User: A tryptophan on a short helix marks this site on the head-to-tail stopper from Bacillota. How does the starting nanobody meet it?

Target sequence: MLTNASCTLYLAEKDRYRRLTAEAVHWEDTRGANVNKTGSTAVDSTTVYIPFSSLPSTALSEKVSGRDFIIRGIVEDDPETVPIRDIVAGHEAFTVTSVKKCDYGSPWMQHWEVGAK

Starting binder: QVQLQESGGGLVQAGGSLRLSCAASGNLSSFFIMGWYRQAPGKEREFVAAIIRSGGTNYADSVKGRFTISRDNAKNTVYLQMNSLKPEDTAVYYCASASDGYWGQGTQVTVSS

Predicted complex (target, then binder):
């Protein structure tokens, strides 16, 4: 799989958060506004394709809580010492809305599809 | 529900070429990864080629340099151009969507020596 980014996931676990990172993902933004002449648009949603080599087939749950976040890039903030709301406020964070395990085909084709907005 | 239908198979002499097509009944642009697999009699189904929506490709070593995968999202079609065919390329060729586990019915390719 061709990749273009890294990402950081903050996964809610009861009253805590767990941080996961993936060094090689394919990040696709969906824009809801016309591109102005400066080329700038607001990002409405994203789909992140994470090969199993970057996050194994056991790393995520397809049950979506609505409390999980994904951020483009590697974010070092530890949710045990930095409140999650401050992490989210300090970055362009997307709330995870769907997780799909795509474990069909060859290993190169196998991946997670994470939808977020 | 999406259906995948392969076509373009047939009998060809060694060294010849064939172009396989995979028509999708749904919106092909919604499939992140599309691929081709093949299965020879008495063998396991094996990976041939894959293409992602942005155009990136990956090939099995046995076909690299001879086969080219492409996609035309406007025509809802994935192609496999097969050049320099060898008798060992004889198989049923299947189109597949990696994201959803959909498979076509297969098309027979037979390469005579």
């Amino acid at each position: 799989m061709l990749t273009n980014a890294s990402c950081t996931l903050y996964l809610a676990e009861k009253d805590r958060y767990r941080r996961l990172t993936a060094e090689a993902v394919h990040w696709e933004d969906t824009r809801g506004a016309n591109v102005n002449k400066t080329g700038s648009t607001a990002v409405d949603s994203t789909t992140v394709y994470i090969p199993f080599s970057s996050l194994p087939s056991t790393a995520l749950s397809e049950k979506v809580s609505g409390r999980d976040f994904i951020i483009r890039g590697i974010v070092e903030d530890d949710p045990e010492t930095v409140p999650i709301r401050d992490i989210v406020a300090g970055h362009e964070a997307f709330t995870v809305t769907s997780v799909k395990k795509c474990d069909y085909g060859s290993p190169w084709m196998q991946h997670w599809e994470v939808g977020a907005k | 529900q999406v259906q995948l239908q392969e076509s373009g198979g047939g009998l060809v002499q060694a060294g010849g070429s064939l172009r396989l097509s995979c028509a999708a009944s749904g919106n092909l642009s919604s499939f992140f990864i599309m691929g081709w697999y093949r299965q020879a009699p008495g063998k396991e189904r094996e990976f041939v080629a894959a293409i992602i929506r942005s155009g990136g490709t990956n090939y099995a070593d046995s076909v690299k340099g001879r086969f080219t995968i492409s996609r035309d999202n406007a025509k809802n079609t994935v192609y496999l151009q097969m050049n320099s065919l060898k008798p060992e390329d004889t198989a049923v060729y299947y189109c597949a969507s990696a994201s959803d586990g959909y498979w076509g019915q297969g098309t027979q390719v037979t390469v005579s020596s």

Model: All structures and binding changes here are computed, not measured, reflecting how a prediction model rates each variant's interface. Numbering is sequential along each chain, with no antibody scheme.

The target's Trp108 and Met109 are surrounded by the binder's Ile33, Tyr37, Phe47, Ala50, Ile52, Asn58 and Ala98. Binder Phe32 rests on the target's Met1, His26 and Tyr49, while binder Arg53 and Asp100 form salt bridges with target Glu28 and Lys100, respectively.

User: Would valine in place of Ile33, with lysine in place of Ser99, likely compromise the binder's hold?

Model: Unlikely; the predicted hold tightens, making this the template, the design that further edits build on. Ser99 hydrogen-bonds to the target's Lys100 and Glu113, whereas lysine lies along Lys100 and Cys102 and forms a salt bridge with Glu113. Valine keeps target Met109 and trades His111 for Trp108. Binder Ala98 gains backbone hydrogen bonds to target Asp103 and Tyr104, though binder Asp100 loses its salt bridge. The new charge pair may help, but the edits share the credit.

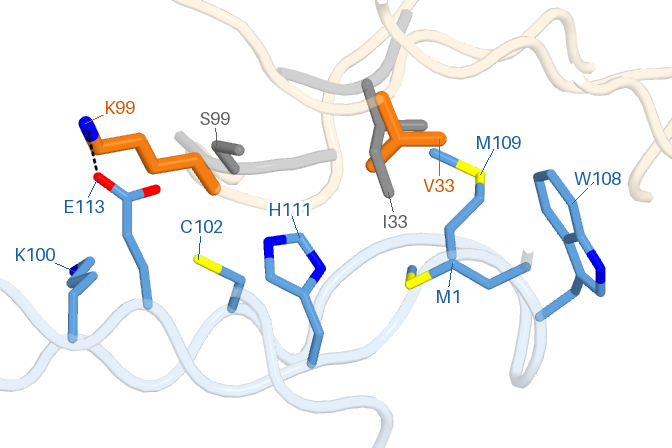
Lysine in place of Ser99 and valine in place of Ile33 near target Trp108, Met109 and Glu113, with old side chains gray, new ones orange and target residues blue. These views use one predicted model apiece and draw its polar contacts as dashes; the description keeps to bonds found in a majority of the models.

User: Suppose someone puts leucine in place of Ala50. Would that be an upgrade?

Model: No, a predicted downgrade. Alanine touches the target's Trp108 and Met109; leucine keeps only Trp108, and binder Ile52 and Asn58 both lose that ring. The extra bulk probably disturbs the fit around it.

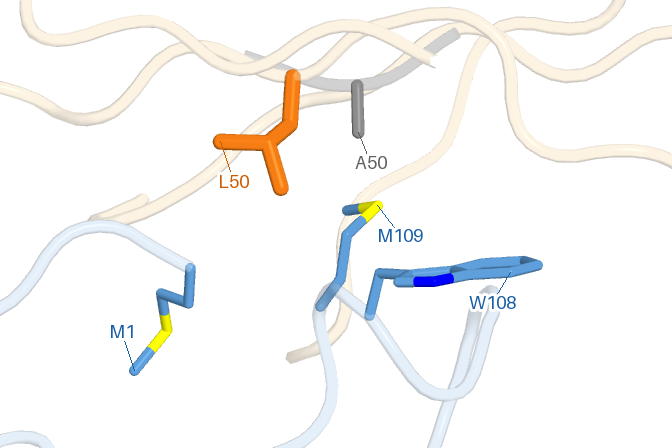
Leucine in place of Ala50, with target Met1, Trp108 and Met109.

User: Does binding survive arginine in place of Gly56 and proline in place of Ala96 intact?

Model: No, predicted binding weakens sharply. The small originals only graze the target's Trp108 and Met109, respectively. Proline could distort the binder's backbone, but the variant has no reliable pose to show what happens.

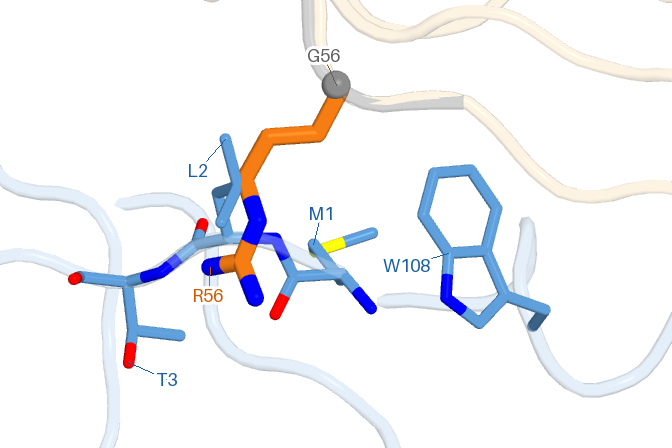
Arginine in place of Gly56, overlaid on the earlier pose, near target Met1, Leu2 and Trp108.

User: Is binding impaired by leucine in place of Ile52 and alanine in place of Asn58?

Model: Yes, it is predicted to be impaired. Both originals lean on the target's Trp108, and Ile52 also meets its Leu2. The variant's placement is uncertain, so lost packing around the tryptophan is only a possibility.

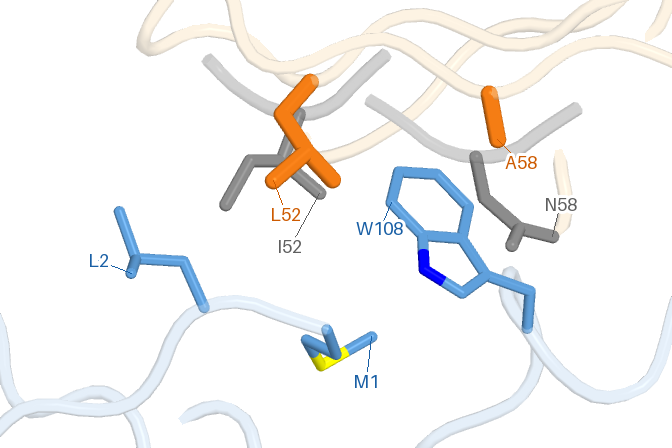
Leucine in place of Ile52 and alanine in place of Asn58, with target Leu2 and Trp108.

User: Would aspartate in place of Ala98 and tyrosine in place of Gly101 likely compromise the hold?

Model: Yes, severely, by prediction. Ala98 fits against the target's Cys102 and Met109, while Gly101 skims its Tyr104. No dependable pose emerges. Burying a charge beside those sulfur-bearing side chains could be costly, though this trial cannot separate the edits.

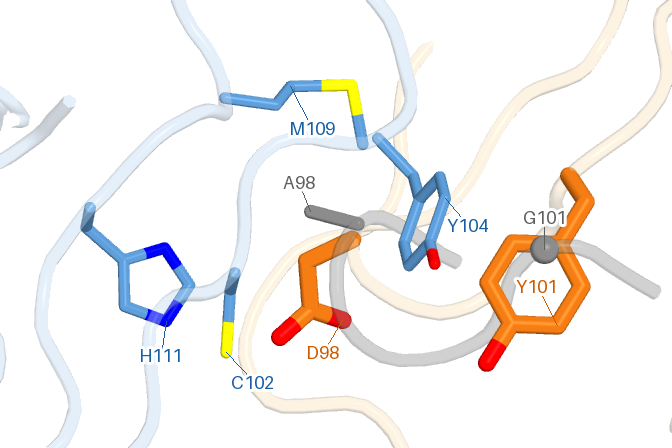
Aspartate in place of Ala98 and tyrosine in place of Gly101, with target Cys102, Tyr104 and Met109.

User: Suppose aspartate goes in place of Gly56. Is that an upgrade?

Model: Yes, a predicted upgrade, and it becomes the template. Glycine hardly reaches the target's Trp108, whereas aspartate nestles against target Leu2 and hydrogen-bonds to its backbone. Binder Ile52 shifts from Leu2 to Met1. A short hydrogen-bond acceptor seems well suited to securing the start of the target chain.

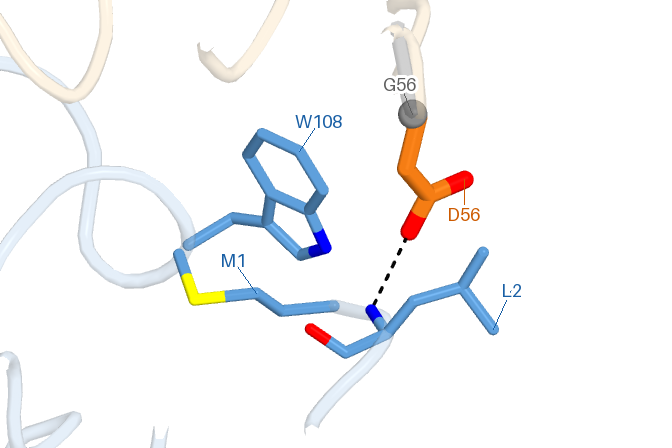
Aspartate in place of Gly56, with target Met1, Leu2 and Trp108.

User: Does binding survive tyrosine in place of Asp100 intact?

Model: Yes, and it is predicted to improve, so the edit joins the template. Either residue merely brushes the target's Tyr104. Binder Arg53 gains packing against target Glu28, but the contacts offer no clear explanation.

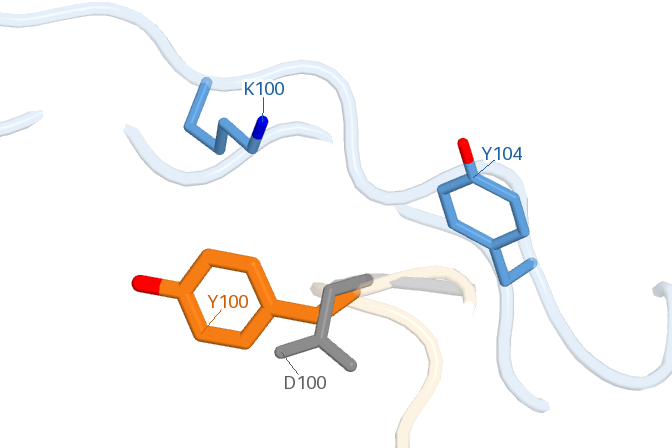
Tyrosine in place of Asp100, with target Lys100 and Tyr104.

User: Is binding impaired by tyrosine in place of Ile52?

Model: Yes, modelled binding is greatly impaired. Tyrosine keeps the target's Met1 but exchanges packing against Trp108 for a hydrogen bond to its backbone. Binder Arg53 also loses its packing on target Glu28. A compact hydrophobic side chain appears to fit here better than a long ring with a polar tip.

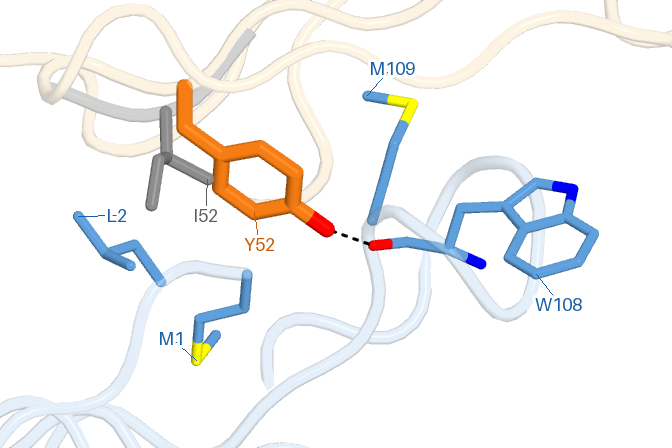
Tyrosine in place of Ile52, with target Met1, Leu2, Trp108 and Met109.

User: Would tyrosine in place of Ile51 likely compromise the hold?

Model: Yes, the expected hold is much weaker. Both residues scarcely touch the target's Trp108. Binder Asp56 gains contact with that ring and binder Arg53 loses packing on target Glu28, which hardly explains such a drop. This isoleucine usually faces the nanobody core, so tyrosine may strain the fold.

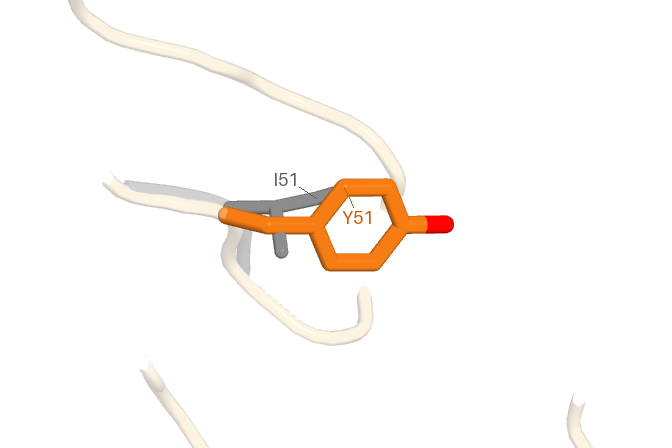
Tyrosine in place of Ile51, with no target residue near enough to draw.

User: Suppose someone puts threonine in place of Phe32. Would that be an upgrade?

Model: No, a large predicted downgrade. In the template, the phenyl ring spans the target's Met1, His26, Tyr49 and His111. The variant cannot be placed with confidence, plausibly because small, polar threonine cannot cover that largely aromatic patch.

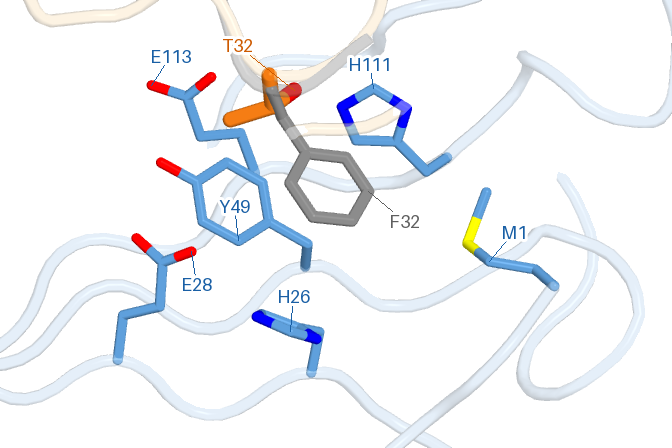
Threonine in place of Phe32, overlaid on the earlier pose, with target Met1, His26, Tyr49 and His111.

User: Does binding survive glutamate in place of Ala98 intact?

Model: No, computed binding weakens greatly, with no trustworthy pose. Alanine sits close enough to pair its backbone with the target's Asp103 and Tyr104. A larger, charged side chain probably prevents that approach, consistent with the earlier trial containing aspartate here.

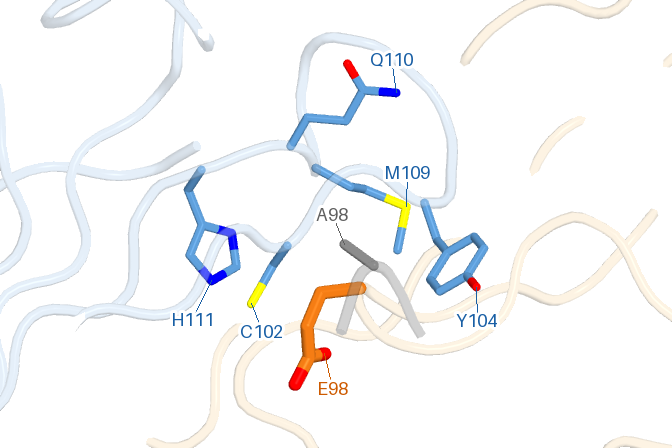
Glutamate in place of Ala98, with target Cys102, Tyr104, Met109 and His111.

User: Is binding impaired by valine in place of Phe32 and asparagine in place of Asp56?

Model: Yes, heavily in the prediction, and the pose is unresolved. The edits remove the ring on the target's aromatic patch and the charge beside its Leu2. Losing the ring might suffice, as threonine suggests, but asparagine's share is unknown.

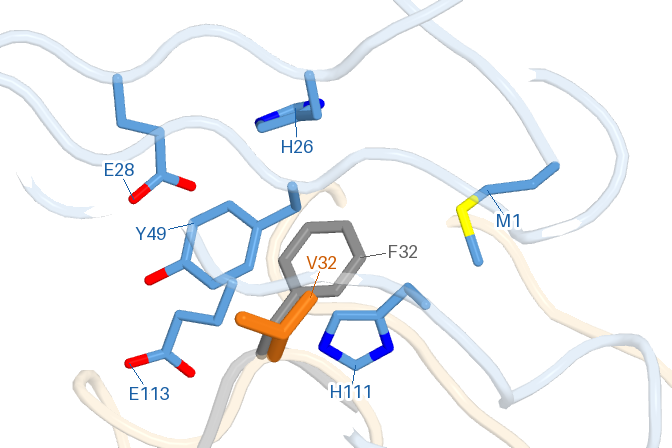
Valine in place of Phe32, overlaid on the earlier pose, with target Met1, His26, Tyr49 and His111.

User: Would aspartate in place of Gly35 and arginine in place of Thr57 likely compromise the hold?

Model: Yes, the predicted hold is far weaker. The originals lightly touch the target's Met109 and Trp108, respectively. The variant docks differently, with aspartate grazing target Thr38, Gly39 and Ser40, and arginine finding no consistent partner. A charge facing Met109 may disfavor the earlier pose, though either edit could contribute.

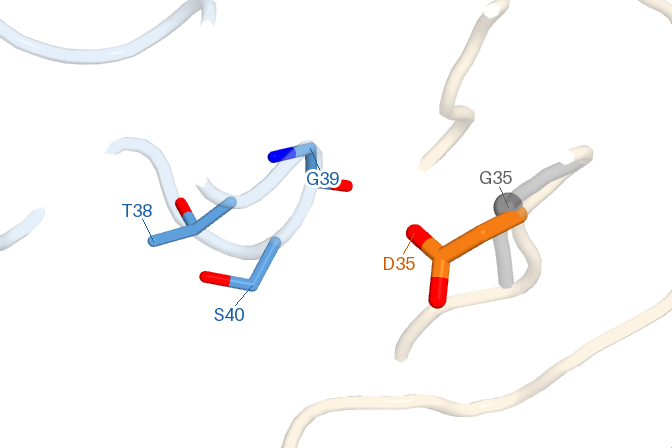
Aspartate in place of Gly35, with the old binder overlaid on the new pose, near target Thr38, Gly39 and Ser40.

User: Suppose lysine goes in place of Arg53 and glutamate in place of Gly101. Is that an upgrade?

Model: Yes, a predicted upgrade, and both enter the template. Lysine retains arginine's salt bridge to the target's Glu28 and hydrogen bond to Tyr49, while its packing moves from Glu28 to His26 and Tyr49. Glutamate lies against target Tyr104, which glycine only skims. Binder Ser54 also gains packing and a hydrogen bond with target Leu2, and binder Asp56 reaches Met1. The broader contact may explain the gain, but neither edit is isolated.

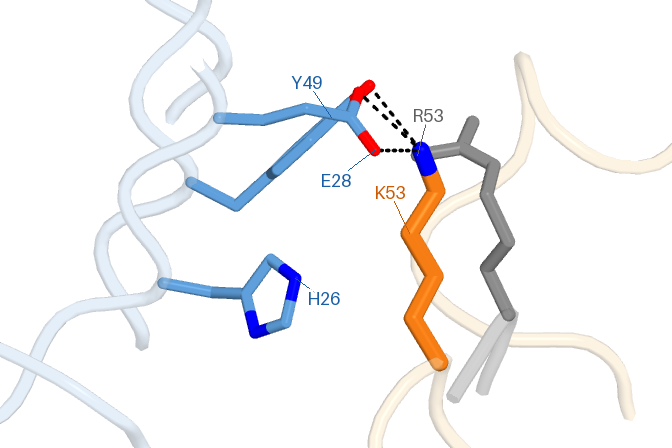
Lysine in place of Arg53, with target His26, Glu28 and Tyr49.

User: Does binding survive serine in place of Lys99 and glycine in place of Glu101 intact?

Model: No, it is expected to weaken greatly. Restoring these starting residues removes the salt bridge to the target's Glu113 and close packing against its Lys100, Cys102 and Tyr104. Binder Ser54 also lets go of target Leu2. The longer side chains seem to supply useful reach, at least as a pair.

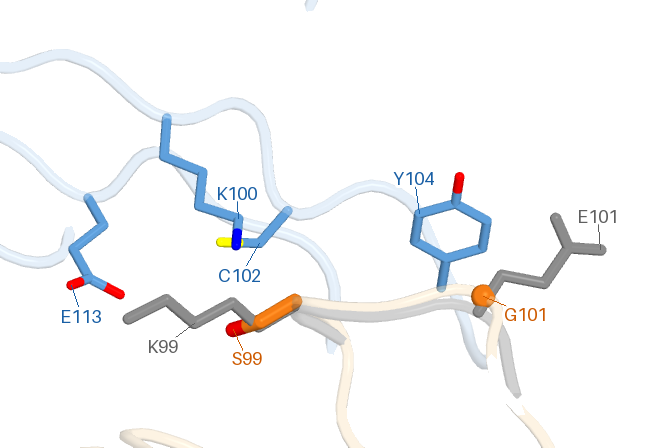
Serine in place of Lys99 and glycine in place of Glu101, with target Lys100, Cys102, Tyr104 and Glu113.

User: Is binding impaired by tyrosine in place of both Phe32 and Lys99?

Model: Yes, predicted binding is badly impaired, without a credible pose. An added hydroxyl might crowd the patch that Phe32 covers, and tyrosine cannot reproduce lysine's salt bridge to the target's Glu113. Either could be responsible.

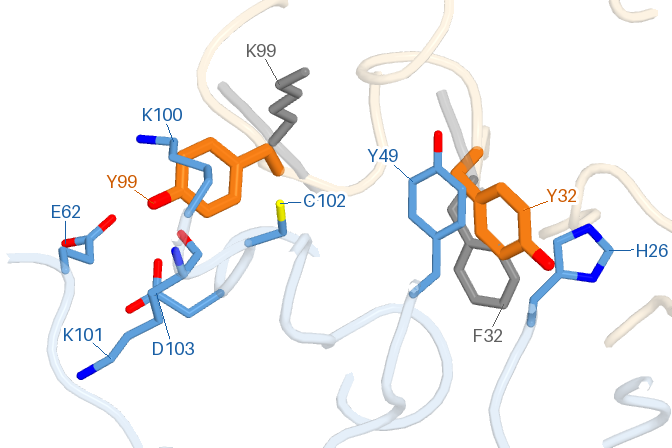
Tyrosine in place of Phe32 and Lys99, overlaid on the earlier pose, with target His26, Tyr49, Lys100 and Cys102.

User: Would serine in place of Ala98 and lysine in place of Tyr100 likely compromise the hold?

Model: Yes, the modelled hold loosens, so the template stands. Serine keeps alanine's contacts and adds hydrogen bonds to the target's His111 and the backbone of its Met109. Lysine, like tyrosine, only brushes target Tyr104. These contacts do not explain the loss, and extra hydrogen bonds evidently guarantee no gain.

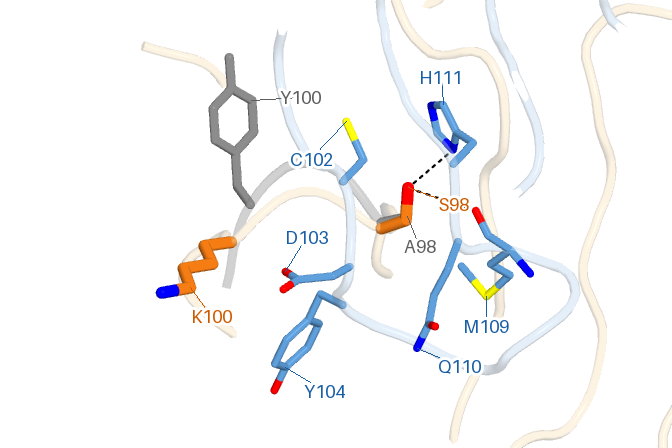
Serine in place of Ala98 and lysine in place of Tyr100, with target Cys102, Tyr104, Met109 and His111.

User: Which design is best overall, and what does this target want?

Model: The best carries Val33, Lys53, Asp56, Lys99, Tyr100 and Glu101. It is predicted to bind far better than the start, with a confidently modelled interface.

Its sequence: QVQLQESGGGLVQAGGSLRLSCAASGNLSSFFVMGWYRQAPGKEREFVAAIIKSGDTNYADSVKGRFTISRDNAKNTVYLQMNSLKPEDTAVYYCASAKYEYWGQGTQVTVSS

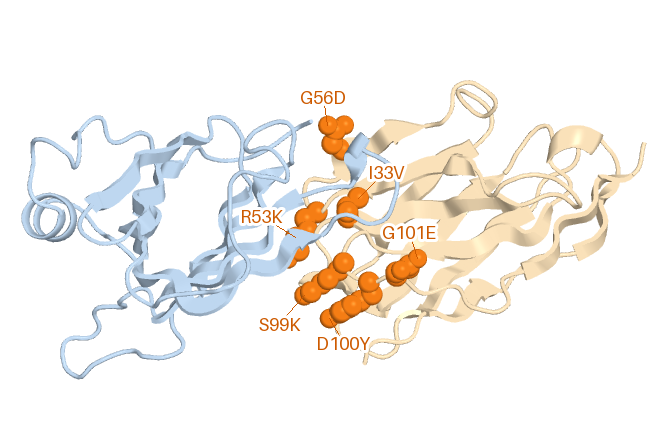
The whole final complex, with the target pale blue, the binder pale orange and side chains that differ from the start as orange spheres.

The predictions favor a snug, mostly hydrophobic cradle for the target's Trp108 and Met109, formed by binder Val33, Tyr37, Phe47, Ala50, Ile52 and Asn58. They also favor phenylalanine at binder position 32 over the aromatic patch, and alanine at 98, where the backbones pair.

Around that core, they favor binder lysines at 53 and 99 facing target Glu28 and Glu113, and aspartate at 56 for the backbone of target Leu2. Binder Glu101 adds contact with target Tyr104, though it is never tested alone, and binder Tyr100 helps for unclear reasons.

In the binder, they disfavor extra bulk at 50, 51 and 52, losing the ring at 32, and an acidic residue at 98. Paired edits also cast doubt on a charge at 35, proline at 96 and giving up lysine at 99.